# Designing a minibinder against MobB

The target is bacterial molybdopterin-guanine dinucleotide biosynthesis protein B (MobB).

Target sequence: MKPPIISIAGKSNAGKTTFVVKLITELTQRGYRIGSVKHTHHDIDLDQKGKDSWRHKQAGAKTTLLVTDQHIAMVKDDPRPDIEKMQSYLSDMDLILAEGFKRQPLPKIEIFRMDGPHDHPLFLDHPDLIALVTDTTLAPSVPVFGLNDIGSMATFVQKRYLNHP

Starting binder: DEVERYSFEIDGYIVDAAVKPSGRAVVIVYPADDDDDDDDDAVLFVYDADSRELLSGYRSNADLDLDEIEAIAERALPLVEAERAQ

Co-folded model of the target and the binder:
Amino acid sequence: MKPPIISIAGKSNAGKTTFVVKLITELTQRGYRIGSVKHTHHDIDLDQKGKDSWRHKQAGAKTTLLVTDQHIAMVKDDPRPDIEKMQSYLSDMDLILAEGFKRQPLPKIEIFRMDGPHDHPLFLDHPDLIALVTDTTLAPSVPVFGLNDIGSMATFVQKRYLNHP
Amino acid sequence: DEVERYSFEIDGYIVDAAVKPSGRAVVIVYPADDDDDDDDDAVLFVYDADSRELLSGYRSNADLDLDEIEAIAERALPLVEAERAQ
Repeated sequence: MKPPIISIAGKSNAGKTTFVVKLITELTQRGYRIGSVKHTHHDIDLDQKGKDSWRHKQAGAKTTLLVTDQHIAMVKDDPRPDIEKMQSYLSDMDLILAEGFKRQPLPKIEIFRMDGPHDHPLFLDHPDLIALVTDTTLAPSVPVFGLNDIGSMATFVQKRYLNHP
Repeated sequence: DEVERYSFEIDGYIVDAAVKPSGRAVVIVYPADDDDDDDDDAVLFVYDADSRELLSGYRSNADLDLDEIEAIAERALPLVEAERAQ
């Protein structure tokens, strides 16, 4: 059973991360297991240089696990398409919230602020848009939520994508 | 009820087209080097997919050359039509 994936779209300074964190918090308090994904183009070192796990990876390990009693951390070479990776690694979640991934064919909640650098929501009229989060008077054909309407947003997501726990 | 999706690269732009069952095509044009995390530059157009009539357009940034980008979108429409035909 594949969990639904919702893309959270918007400019990086539009409060996208703050919104995602608040939505994760609210849905978790309601009893759902939430997976989260963030896309970055930057070639970054995901592990700290010099640690044993980093040294394993630098030596050529294709996957490195750091395992504790309660948690794992994984650095893995995986060239599969992004949606396939999300579904593979987060299959035990009730919902996946993907920060970004705007070009993927995923349902999108777009955050649009009047004081942001964009003149219009990018996905207005796009078939992937399922809700707009905004401080403007825009009235698209999809539901509109204020920037702080996390409870209402969580209820919308719950009713549309989630079974009761 | 199925949205058809097409993607092209034209003159340094990426063109993503989504054709609704209604026959409307929503076309988003990005610079090819656009960053998914910080997508500041794109234009969304809505066309009638059959007549190629422009119904609406929205710029993410007023500095975008709308005439140039609209020309890119219009060049993509025959490509969409060809892909939709078998």

Every structure and binding outcome here comes from prediction, and nothing has been measured.

## The binder's central strands

The first mutant changes D to E at position 16 and D to N at position 35, and the modelled interface deteriorates. Binder D16, on strand 2, forms a salt bridge with target R103, whereas the longer glutamate hardly touches it. Binder S7 and I14 also lose R103, although N35 and its loop neighbours pick it up. The arginine seems better held by the sheet than by the loop.

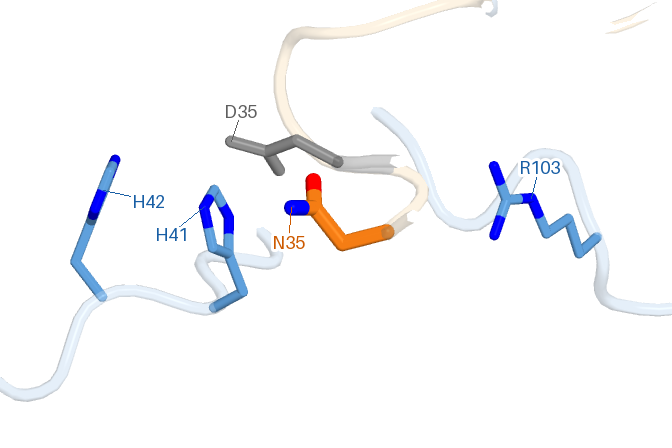
D to N at binder position 35 near target H41, H42 and R103, with the old side chain in gray, the new one in orange and target residues in blue. The close-ups each come from a single predicted structure, whose polar contacts are dashed; the description keeps to bonds found in a majority of the models.

With I to Q at position 28 and Y to W at position 30, the modelled interaction gets stronger. Both lie on strand 3. Q28 keeps isoleucine's packing against target F123 and H126, and adds hydrogen bonds to H126 and the L122 backbone. The larger ring of W30 still meets target R103 and now reaches F123. Either substitution could be responsible, and both are carried forward in the best design so far.

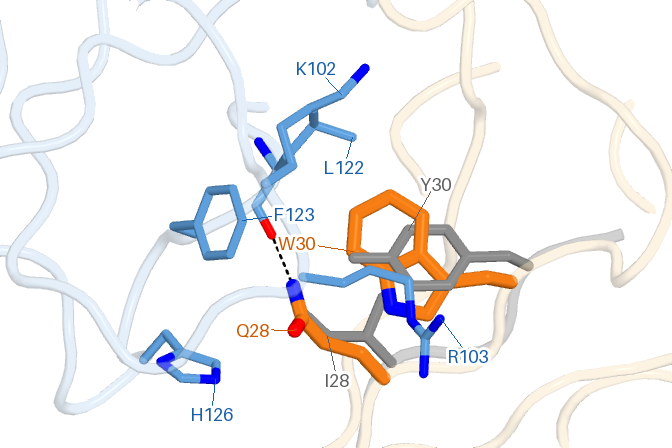
I to Q at binder position 28 and Y to W at 30, with target K102, R103, L122, F123 and H126.

Substituting V to A at position 3 and D to N at position 16 is predicted to be harmful. Binder A3 still rests on target P127. Neutral N16, however, trades the R103 salt bridge for a hydrogen bond to that residue's backbone, and binder Q28 loses its bond to H126. The missing charge is a plausible cause.

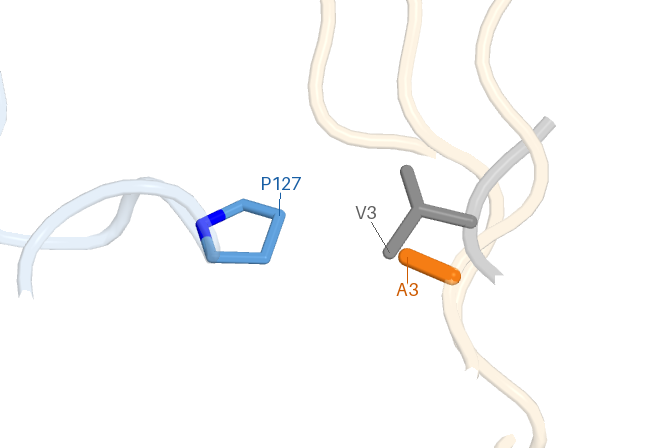
V to A at binder position 3, beside target P127.

## The acidic loop and the outer strands

A mutant with K to H at position 20 and D to M at position 37 is predicted to bind more weakly. On strand 2, binder K20 lies against target P127 and hydrogen-bonds to the D125 backbone, while the shorter histidine only grazes P127. In the binder's aspartate-rich loop, M37 preserves a backbone bond to target K102. The clearer loss is at position 20, though its effect is not isolated.

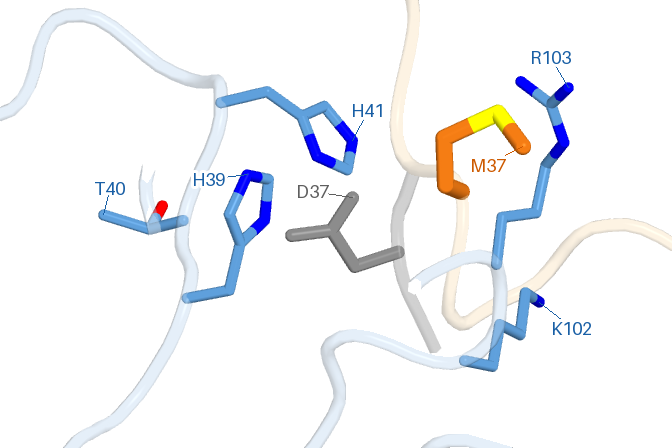
D to M at binder position 37, with target H39, T40, H41, K102 and R103.

D to P at position 35 together with Y to A at position 58 is predicted to be harmless. Binder Y58, on strand 5, packs against target H120 and L124 and hydrogen-bonds to D125; alanine retains only H120. Meanwhile binder P35 settles against target R103, and the surrounding loop gains bonds to H41 and K102, which may compensate. Neither substitution is kept.

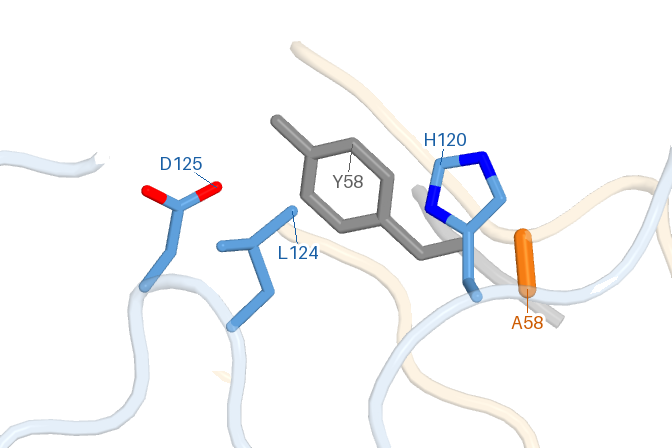
Y to A at binder position 58, with target H120, L124 and D125.

Changing S to R at position 56 and A to R at position 62 leaves the modelled interface about as good as before. Where the small side chains made only glancing contact, binder R56 forms a salt bridge with target D125 and R62 forms one with D119. Solvent exposure and the cost of ordering long side chains may cancel the benefit. The best design so far is unchanged.

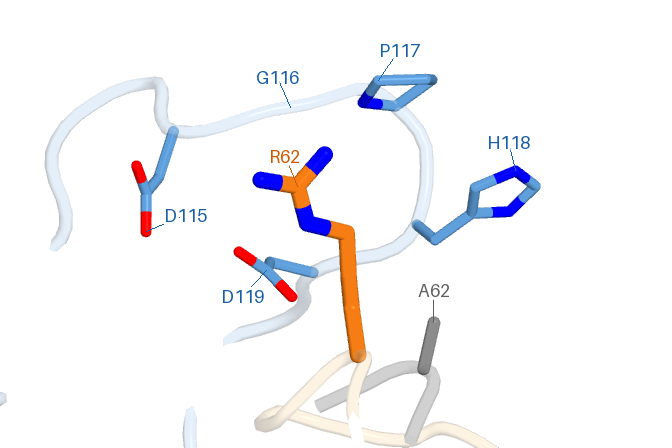
A to R at binder position 62, beside target D115, G116, P117, H118 and D119.

After R to L at position 5 and D to H at position 41, the modelled interface deteriorates sharply. In the best design so far, binder R5 on strand 1 packs against target P105 and pairs with D128, while loop residue D41 hydrogen-bonds to target H118. Leucine cannot make that salt bridge, and histidine removes a negative charge. The mutant cannot be placed reliably on the target, so its contacts cannot show which loss matters.

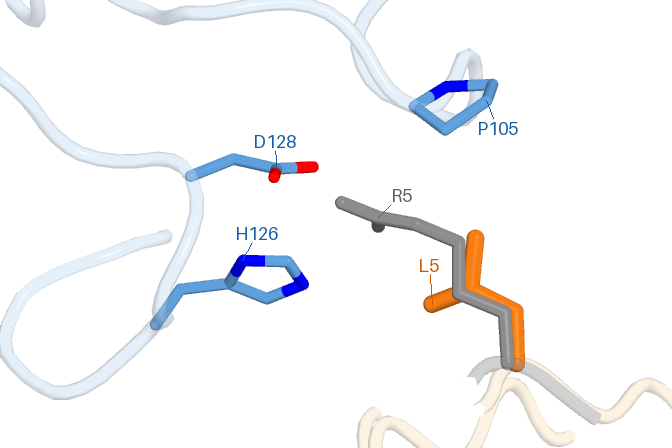
R to L at binder position 5, with target P105, H126 and D128.

Pairing D to E at position 16 with D to T at position 37 makes the modelled interaction weaker. Binder T37 keeps the backbone bond to target K102, but E16 again fails to pair with R103, and a new salt bridge from binder D41 to target K11 does not rescue the design. Taken with the asparagine mutant, this suggests that position 16 needs both aspartate's charge and its short reach.

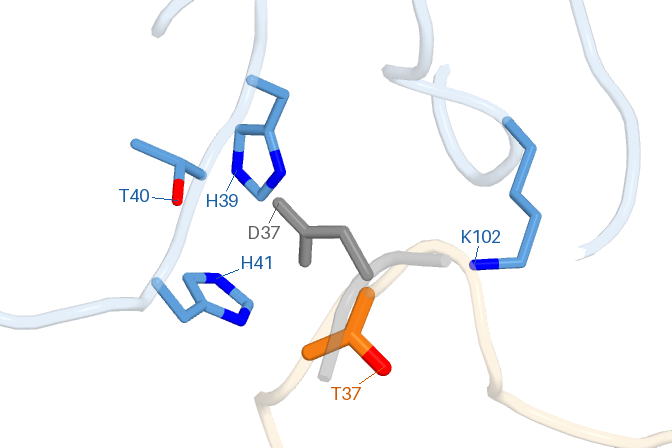
D to T at binder position 37, with target H39, T40, H41 and K102.

I to K at position 14, made with Y to F at position 58, is predicted to be harmful. Binder K14 still lies against target R103 but brings a like charge close to it. F58 lacks the hydroxyl that bonds to target D125 and also loses L124. Because alanine at 58 is tolerated in an earlier mutant, repulsion at 14 is the likelier explanation.

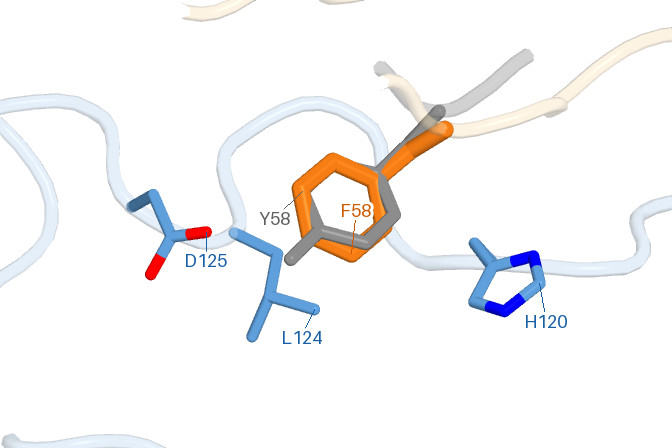
Y to F at binder position 58, with target H120, L124 and D125.

## The binder's loops and strand 5

With D to L at position 39 and I to L at position 69, the binder is predicted to bind much more tightly. Binder D39 gives up a salt bridge with target K11 and a hydrogen bond to S12, and L39 instead bonds through its backbone to K102. The loop rearranges, bringing binder D40 against target K11 and D37 against T40. Position 69, in the helix, has no lasting target contact before or after. Removing a charge from this crowded acidic loop may help it settle, but the helix could contribute indirectly. Both substitutions join the best design so far.

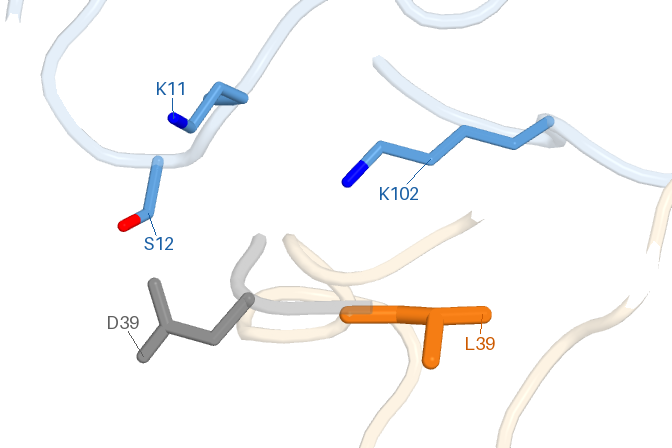
D to L at binder position 39, with target K11, S12 and K102.

The next mutant carries D to G at position 11 and Y to S at position 58, and its modelled interaction is far weaker. Binder position 11 has no lasting contact in either form. S58 keeps target H120 but loses L124 and D125, and binder L39 releases target K102. Alanine loses similar contacts at 58 without penalty in an earlier background, so these losses do not fully explain the drop. Glycine may also loosen the binder's fold.

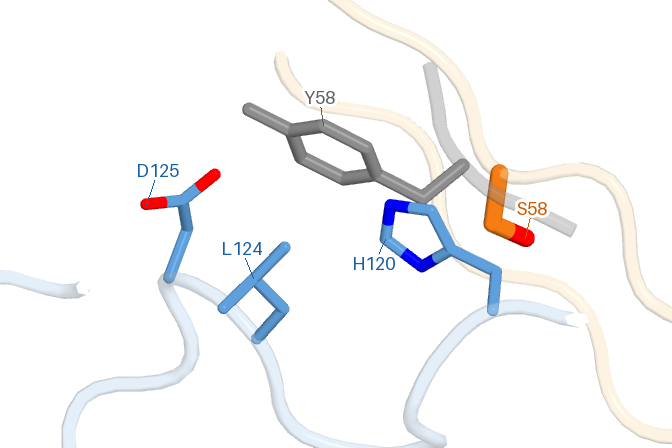
Y to S at binder position 58, with target H120, L124 and D125.

The modelled interface deteriorates with V to L at position 46 and A to P at position 62. Binder L46, on strand 4, gains packing against target D125, placing a nonpolar group beside a charge. P62 touches target H118 but loses alanine's backbone bond to D119, consistent with proline's lack of an amide hydrogen. The acidic loop also shifts, breaking the bond from binder L39 to target K102. Any of these could contribute.

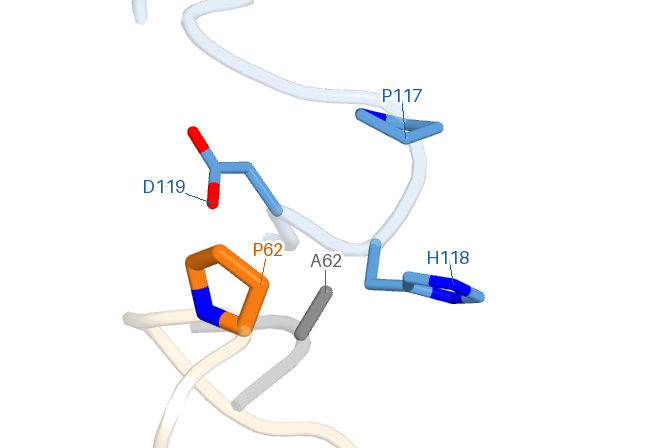
A to P at binder position 62, with target P117, H118 and D119.

Combining D to S at position 40 with S to R at position 56 gives weaker predicted binding. Binder D40 packs against target K11 and S12 and hydrogen-bonds to the side chain and backbone of S12. Serine loses all of this, and binder R59 and S60 lose backbone bonds to the target. R56 again pairs with target D125, as it does in an earlier harmless mutant, so D40 is the more probable loss.

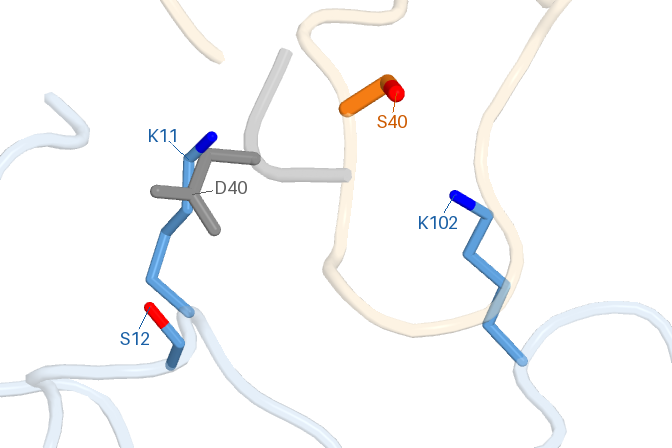
D to S at binder position 40, with target K11, S12 and K102.

## The edges of the interface

K to M at position 20 and D to P at position 35 make little difference to predicted binding. Binder M20 packs against target P127 as lysine does, suggesting that a long aliphatic chain suffices here. P35 loses only glancing contacts with target H41 and H42, and binder D37 leaves T40 at no evident cost. The mutant is not carried forward.

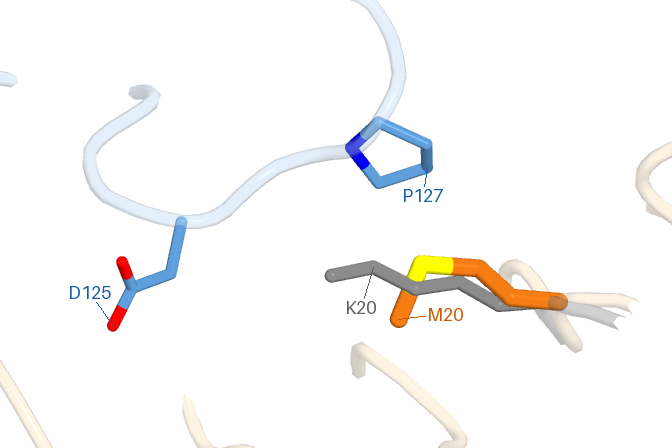
K to M at binder position 20, with target D125 and P127.

Substituting A to G at position 42 and N to S at position 61 weakens the modelled interaction. Binder G42 loses a faint contact with target L122, while S61, like asparagine, only brushes D119. Such small changes explain little. Altered loop flexibility may matter, since binder A62 loses its backbone bond to target D119 and D37 leaves T40.

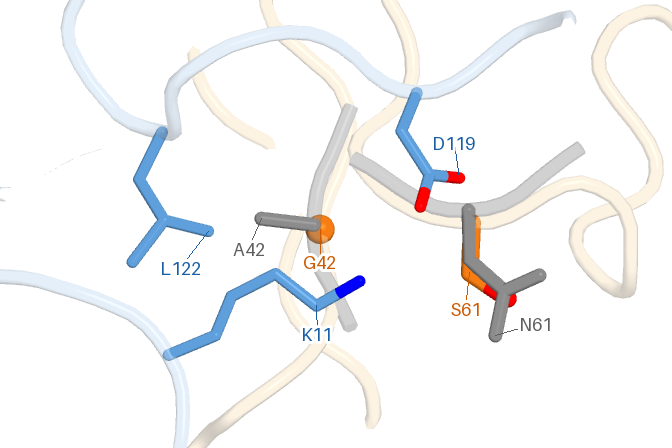
N to S at binder position 61 and A to G at 42, with target K11, D119 and L122.

## What MobB favors in a binder

The best design overall carries I to Q at 28, Y to W at 30, D to L at 39 and I to L at 69. Its interface is confidently modelled, and it is predicted to bind much more tightly than the starting binder.

Final binder: DEVERYSFEIDGYIVDAAVKPSGRAVVQVWPADDDDDDLDDAVLFVYDADSRELLSGYRSNADLDLDELEAIAERALPLVEAERAQ

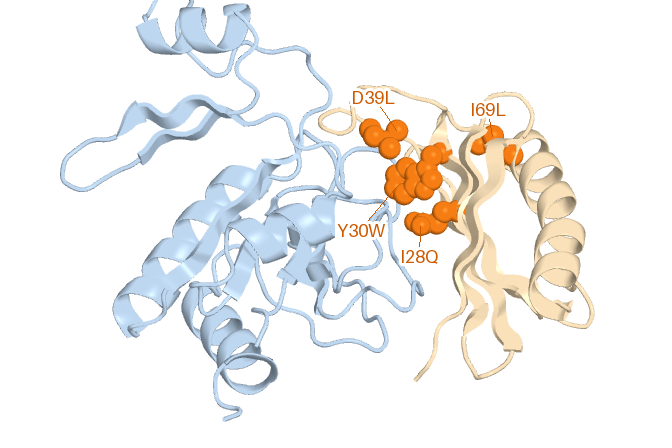
The final complex, with the target in pale blue, the binder in pale orange and side chains that differ from the start as orange spheres.

The predictions favor a binder sheet that covers the target's loops around R103 and L122 to D128. Target R103 is best met by aspartate at binder position 16 and an uncharged side chain at 14. Glutamine at 28 and tryptophan at 30 together combine packing on target F123 with nearby hydrogen bonds. Arginine at 5, paired with target D128, and a long chain at 20, against P127, are worth retaining, as is tyrosine at 58, though the evidence there is mixed.

In the acidic loop, the models favor leucine at 39, tested only alongside leucine at 69, and aspartate at 40 against target K11 and S12. Extra salt bridges from 56 and 62 bring no predicted gain. Since every mutant is a pair, the warnings are inferences: avoid replacing binder D16, adding positive charge beside target R103, removing binder R5 and D41 together, or placing proline at 62 or glycine at 11 or 42.